The target was epoxyqueuosine reductase, an enzyme of tRNA modification. Its binding site combined helices, a pair of strands and an exposed loop, offering aromatic, charged and backbone groups to a nanobody. All structures and effects on binding here were computed estimates rather than measurements.

Target sequence: MLRTMTAEQIKGRVRELGADLCQIASVARFADAPAGFHPTDIIKDCQSVIVVAVQFPVSTLSSSSPAAYTFVRNKLADKIDSITVQVAAELEKLGGCAVPVPSADPYDYWDDDRRHGQGILSLKHAAVRAGLGKIGKNTLLVNAQFGNMLWLGAIIADQDLEPDTLADYQTCRPNCRICLEACPAKALDGVTIEQYKCRSTSAKYTAGGGGVYACNLCRKVCPLRSGIKDYS

Starting nanobody: QVQLQESGGGSVQAGGSLRLSCVASGSTFGFLVMDWYRQAPGKQRELVAGIMYGGDTRYGDFVKGRFTISRDNAKNTVYLQMDSLKPEDTAVYYCAAARPGRDFFGGKYWGHGTQVTVSS

Numbering ran sequentially along each chain, without an antibody scheme. Replacements were always in the binder, and each mutant was compared with the parent sequence, the best design up to that point.

Ser27Leu + Asp35Tyr + Gly50Pro + Tyr53Ser was expected to weaken the complex greatly. In the parent, Ser27 hydrogen-bonded to the target's Asp112, and Tyr53 lay against its Tyr196, Arg199 and Ser200. Losing that hydroxyl and ring may have mattered, but the mutant could not be placed reliably and no single replacement could be blamed.

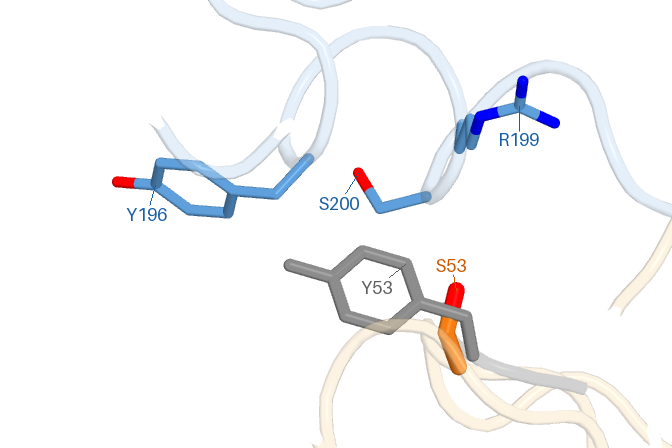
Tyr53Ser overlaid on the parent pose beside Tyr196, Arg199 and Ser200, with the old side chain gray, the new one orange and target residues blue. In every panel, a dashed line is a polar contact in that particular model; only those that persist from model to model count as bonds in the text.

Predicted affinity for Ser27Arg + Arg58Gly was severely compromised. Arg58 in CDR2 had rested on the target's Tyr205 and hydrogen-bonded to its Gly209 backbone. A glycine has no side chain to do either, though the mutant's placement was too uncertain to confirm this explanation.

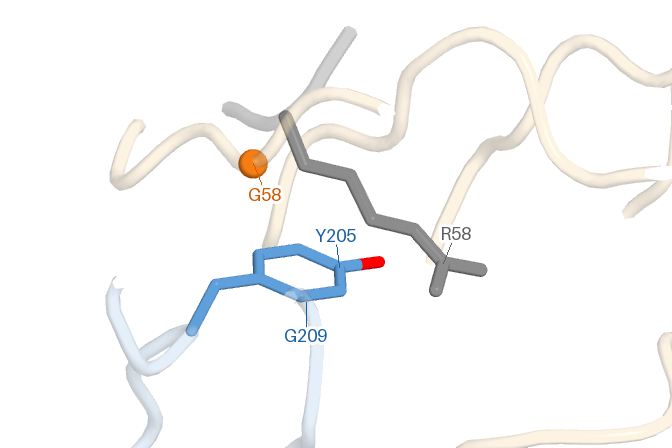
Arg58Gly beside the target's Tyr205 and Gly209.

The binder bearing Asp35Glu + Tyr53His + Phe104Trp + Phe105Glu underperformed the parent in the prediction. The two CDR3 phenylalanines had covered the target's Tyr205 and its strand from Gly210 to Tyr213. Glutamate would be a poor cover for that uncharged surface, but no dependable pose emerged to test the idea.

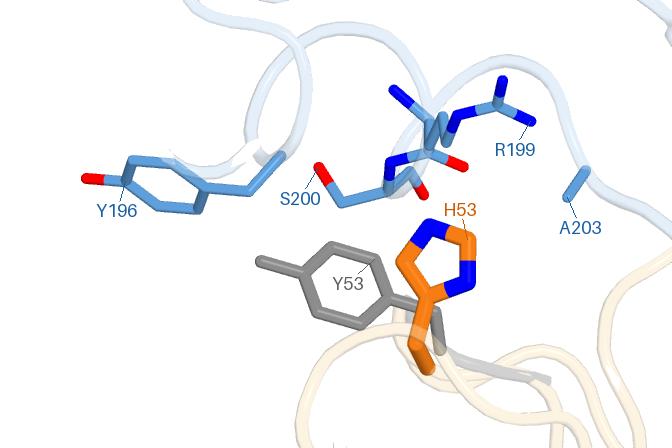
Tyr53His overlaid on the parent pose near the target's Tyr196, Arg199, Ser200 and Ala203.

The Gly50Leu mutant was predicted to bind far less tightly, and its orientation was unresolved. Gly50 had only grazed the target's Tyr205, but it adjoined Ile51, whose backbone hydrogen-bonded to that tyrosine. I would infer that there was little room for a side chain here.

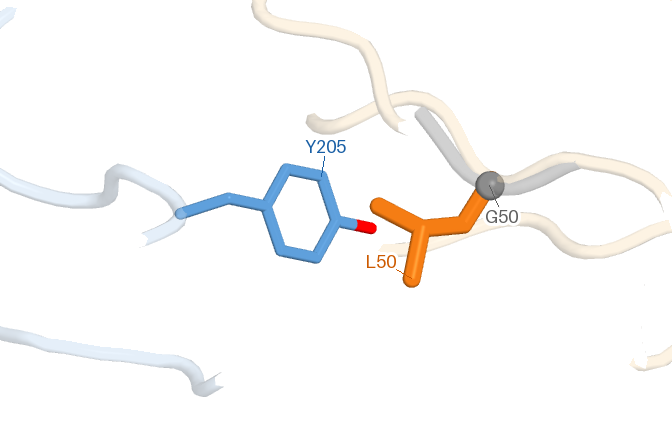
Gly50Leu overlaid on the parent pose beside the target's Tyr205.

Thr28Arg + Phe29Tyr + Gly30His + Arg99Glu boosted predicted binding and became the parent sequence. In CDR1, Arg28 traded threonine's packing on the target's Trp110 for a salt bridge to its Asp112. Previously without steady contacts, positions 29 and 30 now hydrogen-bonded to the target's Arg199, the latter through its backbone, and Tyr29 also met the target's Pro106. Glu99 remained peripheral. The pose shifted, bringing the binder's Leu32 against the target's Arg199 and Tyr213 while costing some CDR3 contacts, so the credit belonged to the set.

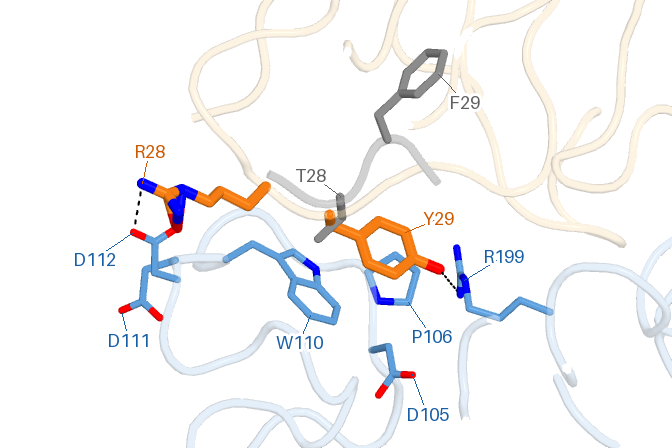
Phe29Tyr and Thr28Arg, with the old binder overlaid on the new pose, near the target's Pro106, Trp110, Asp112 and Arg199.

Computed affinity following Tyr29Ile + Gly50Ser + Pro100Glu + Asp103Gln turned out much lower, with no trustworthy pose. In CDR3, Pro100 had packed against the target's Val212 and Tyr213, and Asp103 had hydrogen-bonded to its Gly211 backbone. Exchanging a rigid proline for a flexible acid could have loosened the loop, although Gly50 was also lost.

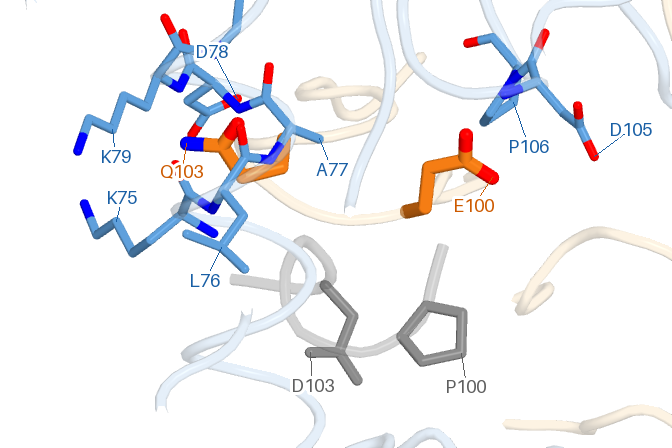
Pro100Glu and Asp103Gln overlaid on the parent pose, with the target's Lys75 to Ile80, Asp105 and Pro106.

Ser27Arg + Ile51Val + Pro100Asp + Arg102Val was expected to destabilize the complex badly. Arg102 had engaged the target's Asn74 and formed a salt bridge with its Asp78. Valine lacks both the reach and the charge, but Pro100 went too, and the model gave no clear arrangement to separate them.

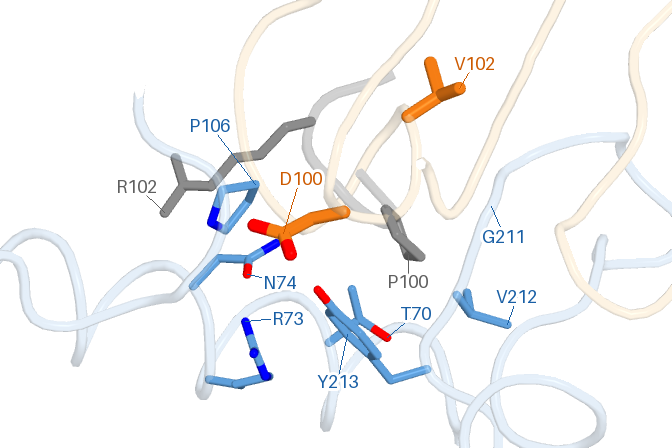
Pro100Asp and Arg102Val overlaid on the parent pose near the target's Asn74, Gly211, Val212 and Tyr213.

For Leu32Val + Asp56Met + Arg58Leu + Arg102Val, predicted affinity fell sharply and the docking was indeterminate. Asp56 and Arg58 had hydrogen-bonded to the target backbone at Tyr205 and Gly209. Nonpolar substitutes would presumably leave those groups unpartnered, on top of any cost from shortening Leu32 and Arg102.

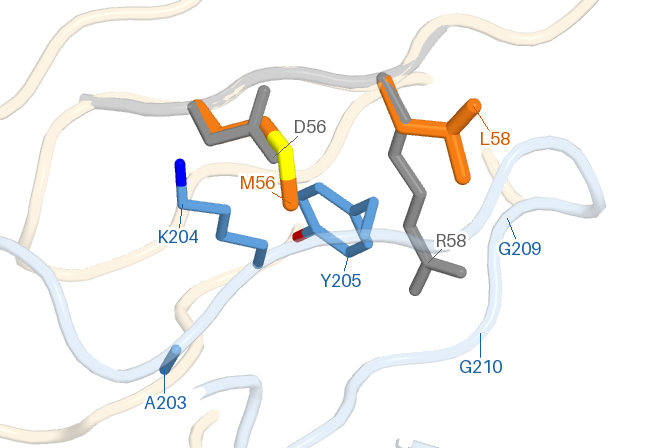
Arg58Leu and Asp56Met overlaid on the parent pose near the target's Lys204, Tyr205 and Gly209.

The binder bearing Arg58Lys outperformed the parent in the model and was carried forward. Like arginine, lysine lay along the target's Tyr205 and hydrogen-bonded to its Gly209 backbone, as suits a long chain ending in a donor. The binder's Asp35 lost a hydrogen bond to that tyrosine, so the contacts did not explain the gain.

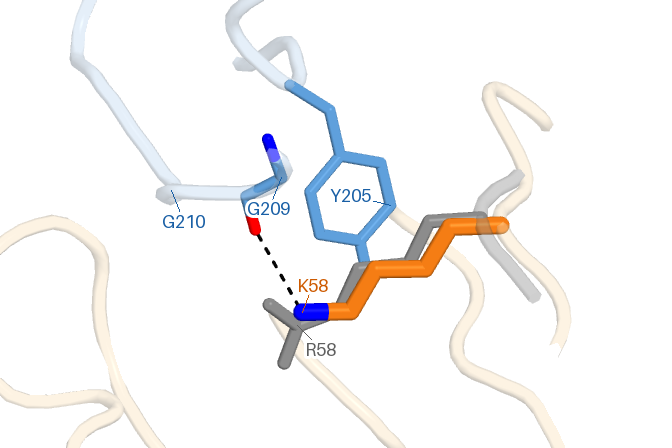
Arg58Lys beside the target's Tyr205, Gly209 and Gly210.

The complex with Gly54His was predicted to be much weaker. Glycine had only brushed the target's Ser200, whereas histidine packed on its Tyr196, Arg199 and Ser200 and hydrogen-bonded to the Tyr196 backbone. However, the binder's His30 and Tyr53 lost contacts with Arg199, and Leu32 left the target's Ala203. The new ring apparently displaced better interactions than it made.

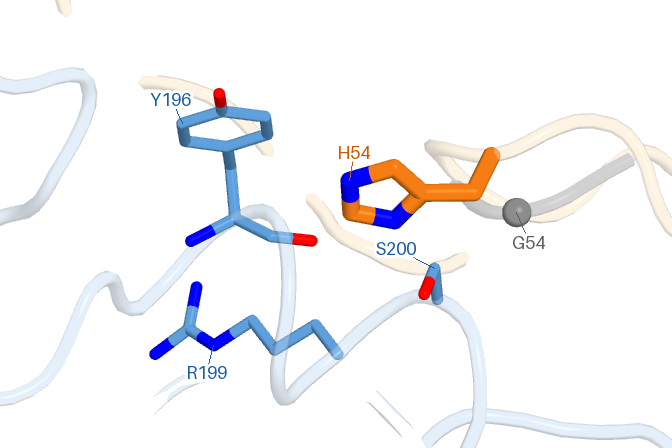
Gly54His beside the target's Tyr196, Arg199 and Ser200.

Tyr29Phe + Arg102Gly greatly reduced predicted binding. Residue 29 moved from the target's Pro106 to its Tyr107 and Asp108, and the binder's Glu99 gained a salt bridge to the target's Arg199. Gly102, though, kept none of arginine's hold on the target's Asn74 and Asp78, and Asp103 lost its bond to the target backbone. Weaker CDR3 anchoring seemed the likelier cause.

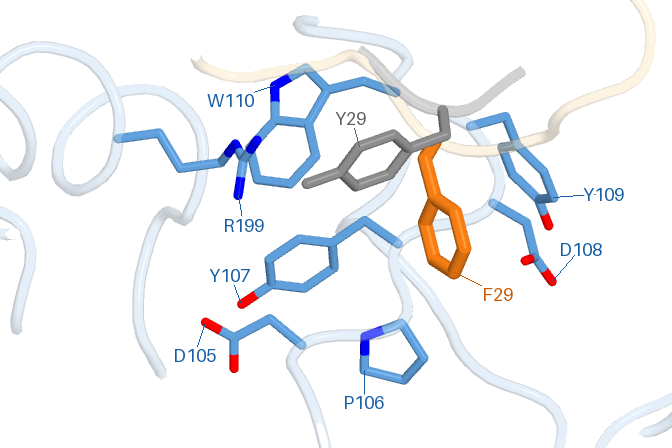
Tyr29Phe beside the target's Asp105 to Trp110 and Arg199.

Modelled affinity following Ser27Trp + Asp56Glu came out higher, making this the parent sequence. Ser27 had by then no steady contact, whereas tryptophan reached the target's Pro106, a natural partner for an aromatic ring. The longer Glu56 kept aspartate's contacts with the target's Tyr205 and added packing on its Lys204. Either could have helped, despite the binder's His30 leaving the target's Trp110.

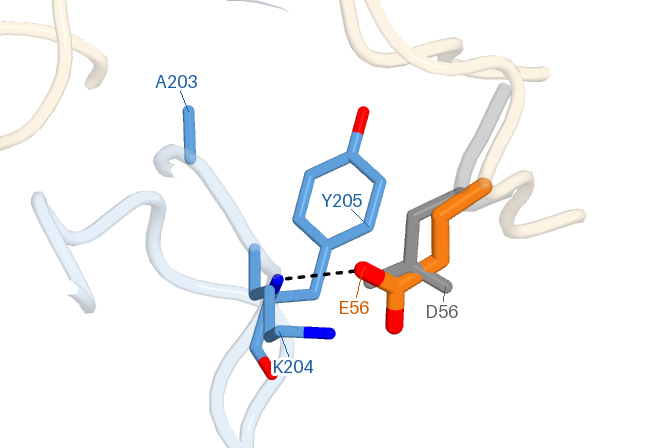
Asp56Glu beside the target's Ala203, Lys204 and Tyr205.

Leu32Val + Tyr53His was expected to weaken the complex. Valine scarcely reached the target's Arg199, Ala203 and Tyr213, where leucine had fitted closely. His53 kept Arg199 but exchanged the target's Ser200 for its Trp110 and Tyr196, and His30 lost its backbone bond to Arg199. Looser packing around that arginine was a plausible cause.

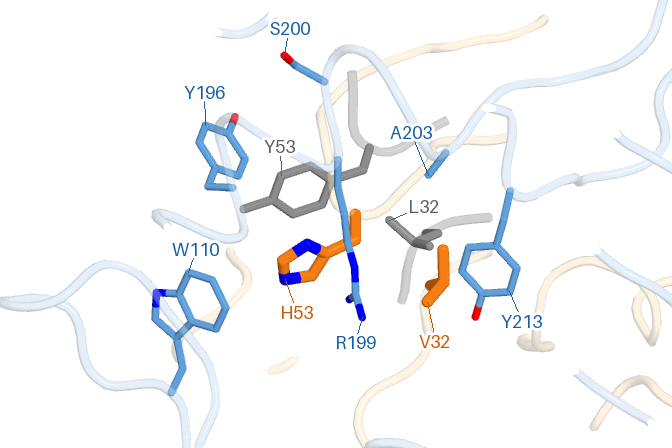
Tyr53His and Leu32Val near the target's Trp110, Tyr196, Arg199, Ser200, Ala203 and Tyr213.

Predicted affinity for Tyr29Asp was essentially unaltered, and the parent was retained. Tyrosine's packing on the target's Pro106 and Tyr109 gave way to a glancing contact with its Trp110. The binder's His30 meanwhile packed on and hydrogen-bonded to that tryptophan, perhaps compensating.

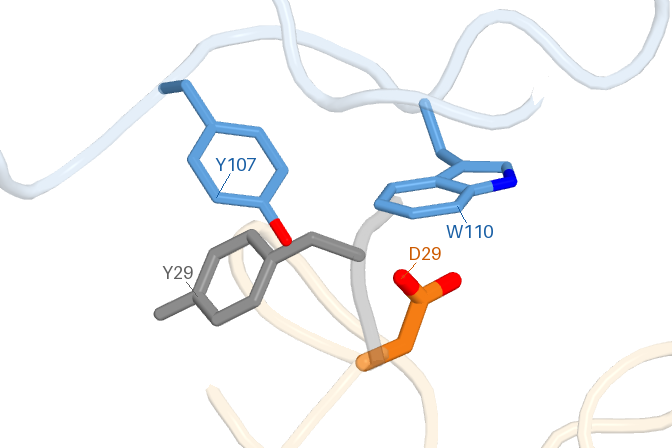
Tyr29Asp, with the old binder overlaid on the new pose, near the target's Tyr107 and Trp110.

The binder bearing Asp35Ser + Arg102Glu fell far short of the parent in the prediction. Position 35 gave up only a marginal contact with the target's Tyr205. Glu102 forfeited arginine's contacts with the target's Asn74 and Asp78 and sat near its Asp105, so a lost salt bridge and added repulsion probably dominated.

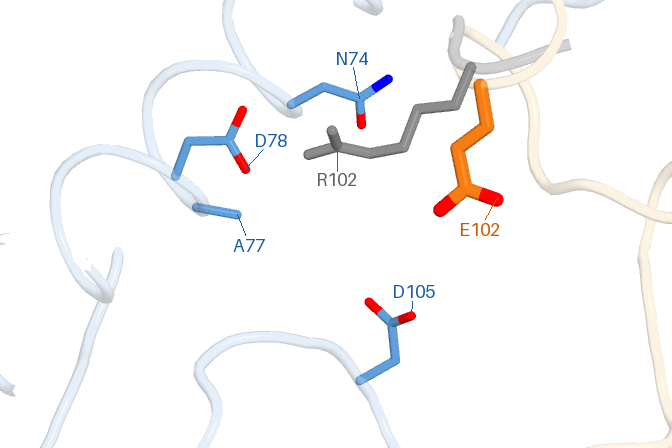
Arg102Glu near the target's Asn74, Ala77, Asp78 and Asp105.

The Ile51Phe + Tyr53Asn mutant was predicted to bind far less tightly and had no well-defined pose. Ile51 had bonded to the target's Tyr205 through its backbone, which a bulkier side chain might displace. Asparagine would also cover less of the target's Arg199 and Ser200 than tyrosine had.

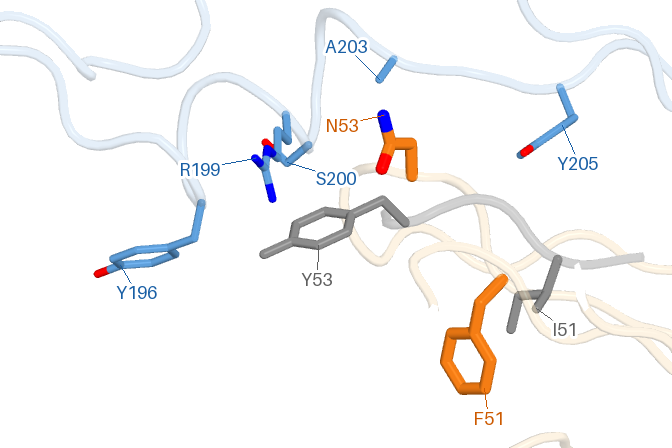
Tyr53Asn and Ile51Phe near the target's Tyr196, Arg199, Ser200, Ala203 and Tyr205.

The best design overall carried Ser27Trp + Thr28Arg + Phe29Tyr + Gly30His + Asp56Glu + Arg58Lys + Arg99Glu. Its predicted binding was far better than the starting nanobody's, with moderate confidence in the interface.

Final sequence: QVQLQESGGGSVQAGGSLRLSCVASGWRYHFLVMDWYRQAPGKQRELVAGIMYGGETKYGDFVKGRFTISRDNAKNTVYLQMDSLKPEDTAVYYCAAAEPGRDFFGGKYWGHGTQVTVSS

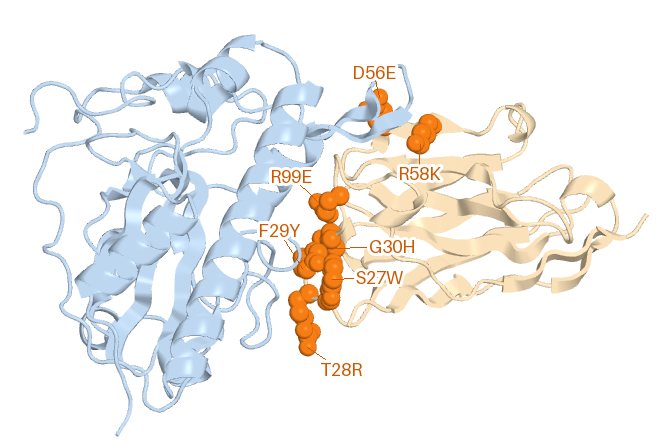
The final complex, with the target pale blue, the binder pale orange and side chains differing from the start as orange spheres.

The predictions favored a binder that used all three CDRs. Along the target's Ala203 to Gly209, they favored packing by Met52 and long, polar-tipped side chains, Glu56 and Lys58, that hydrogen-bonded to the backbone. Around its Arg199, they favored Leu32 and Tyr53 for packing and the His30 backbone as a polar partner. Trp27 and Arg28 covered the target's Pro106 and Trp110, while position 29 tolerated aspartate.

In CDR3, the preferred arrangement set Pro100 and Asp103 against the target's Gly211 to Tyr213 strand and a positive Arg102 against its Asp78. Every mutant that replaced Arg102, Pro100, Tyr53 or Leu32 fared worse, though always with other replacements present. The clearest things to avoid were bulky side chains at Gly50 and Gly54, each costly alone in the predictions, and probably an acid at position 102, facing the target's aspartates.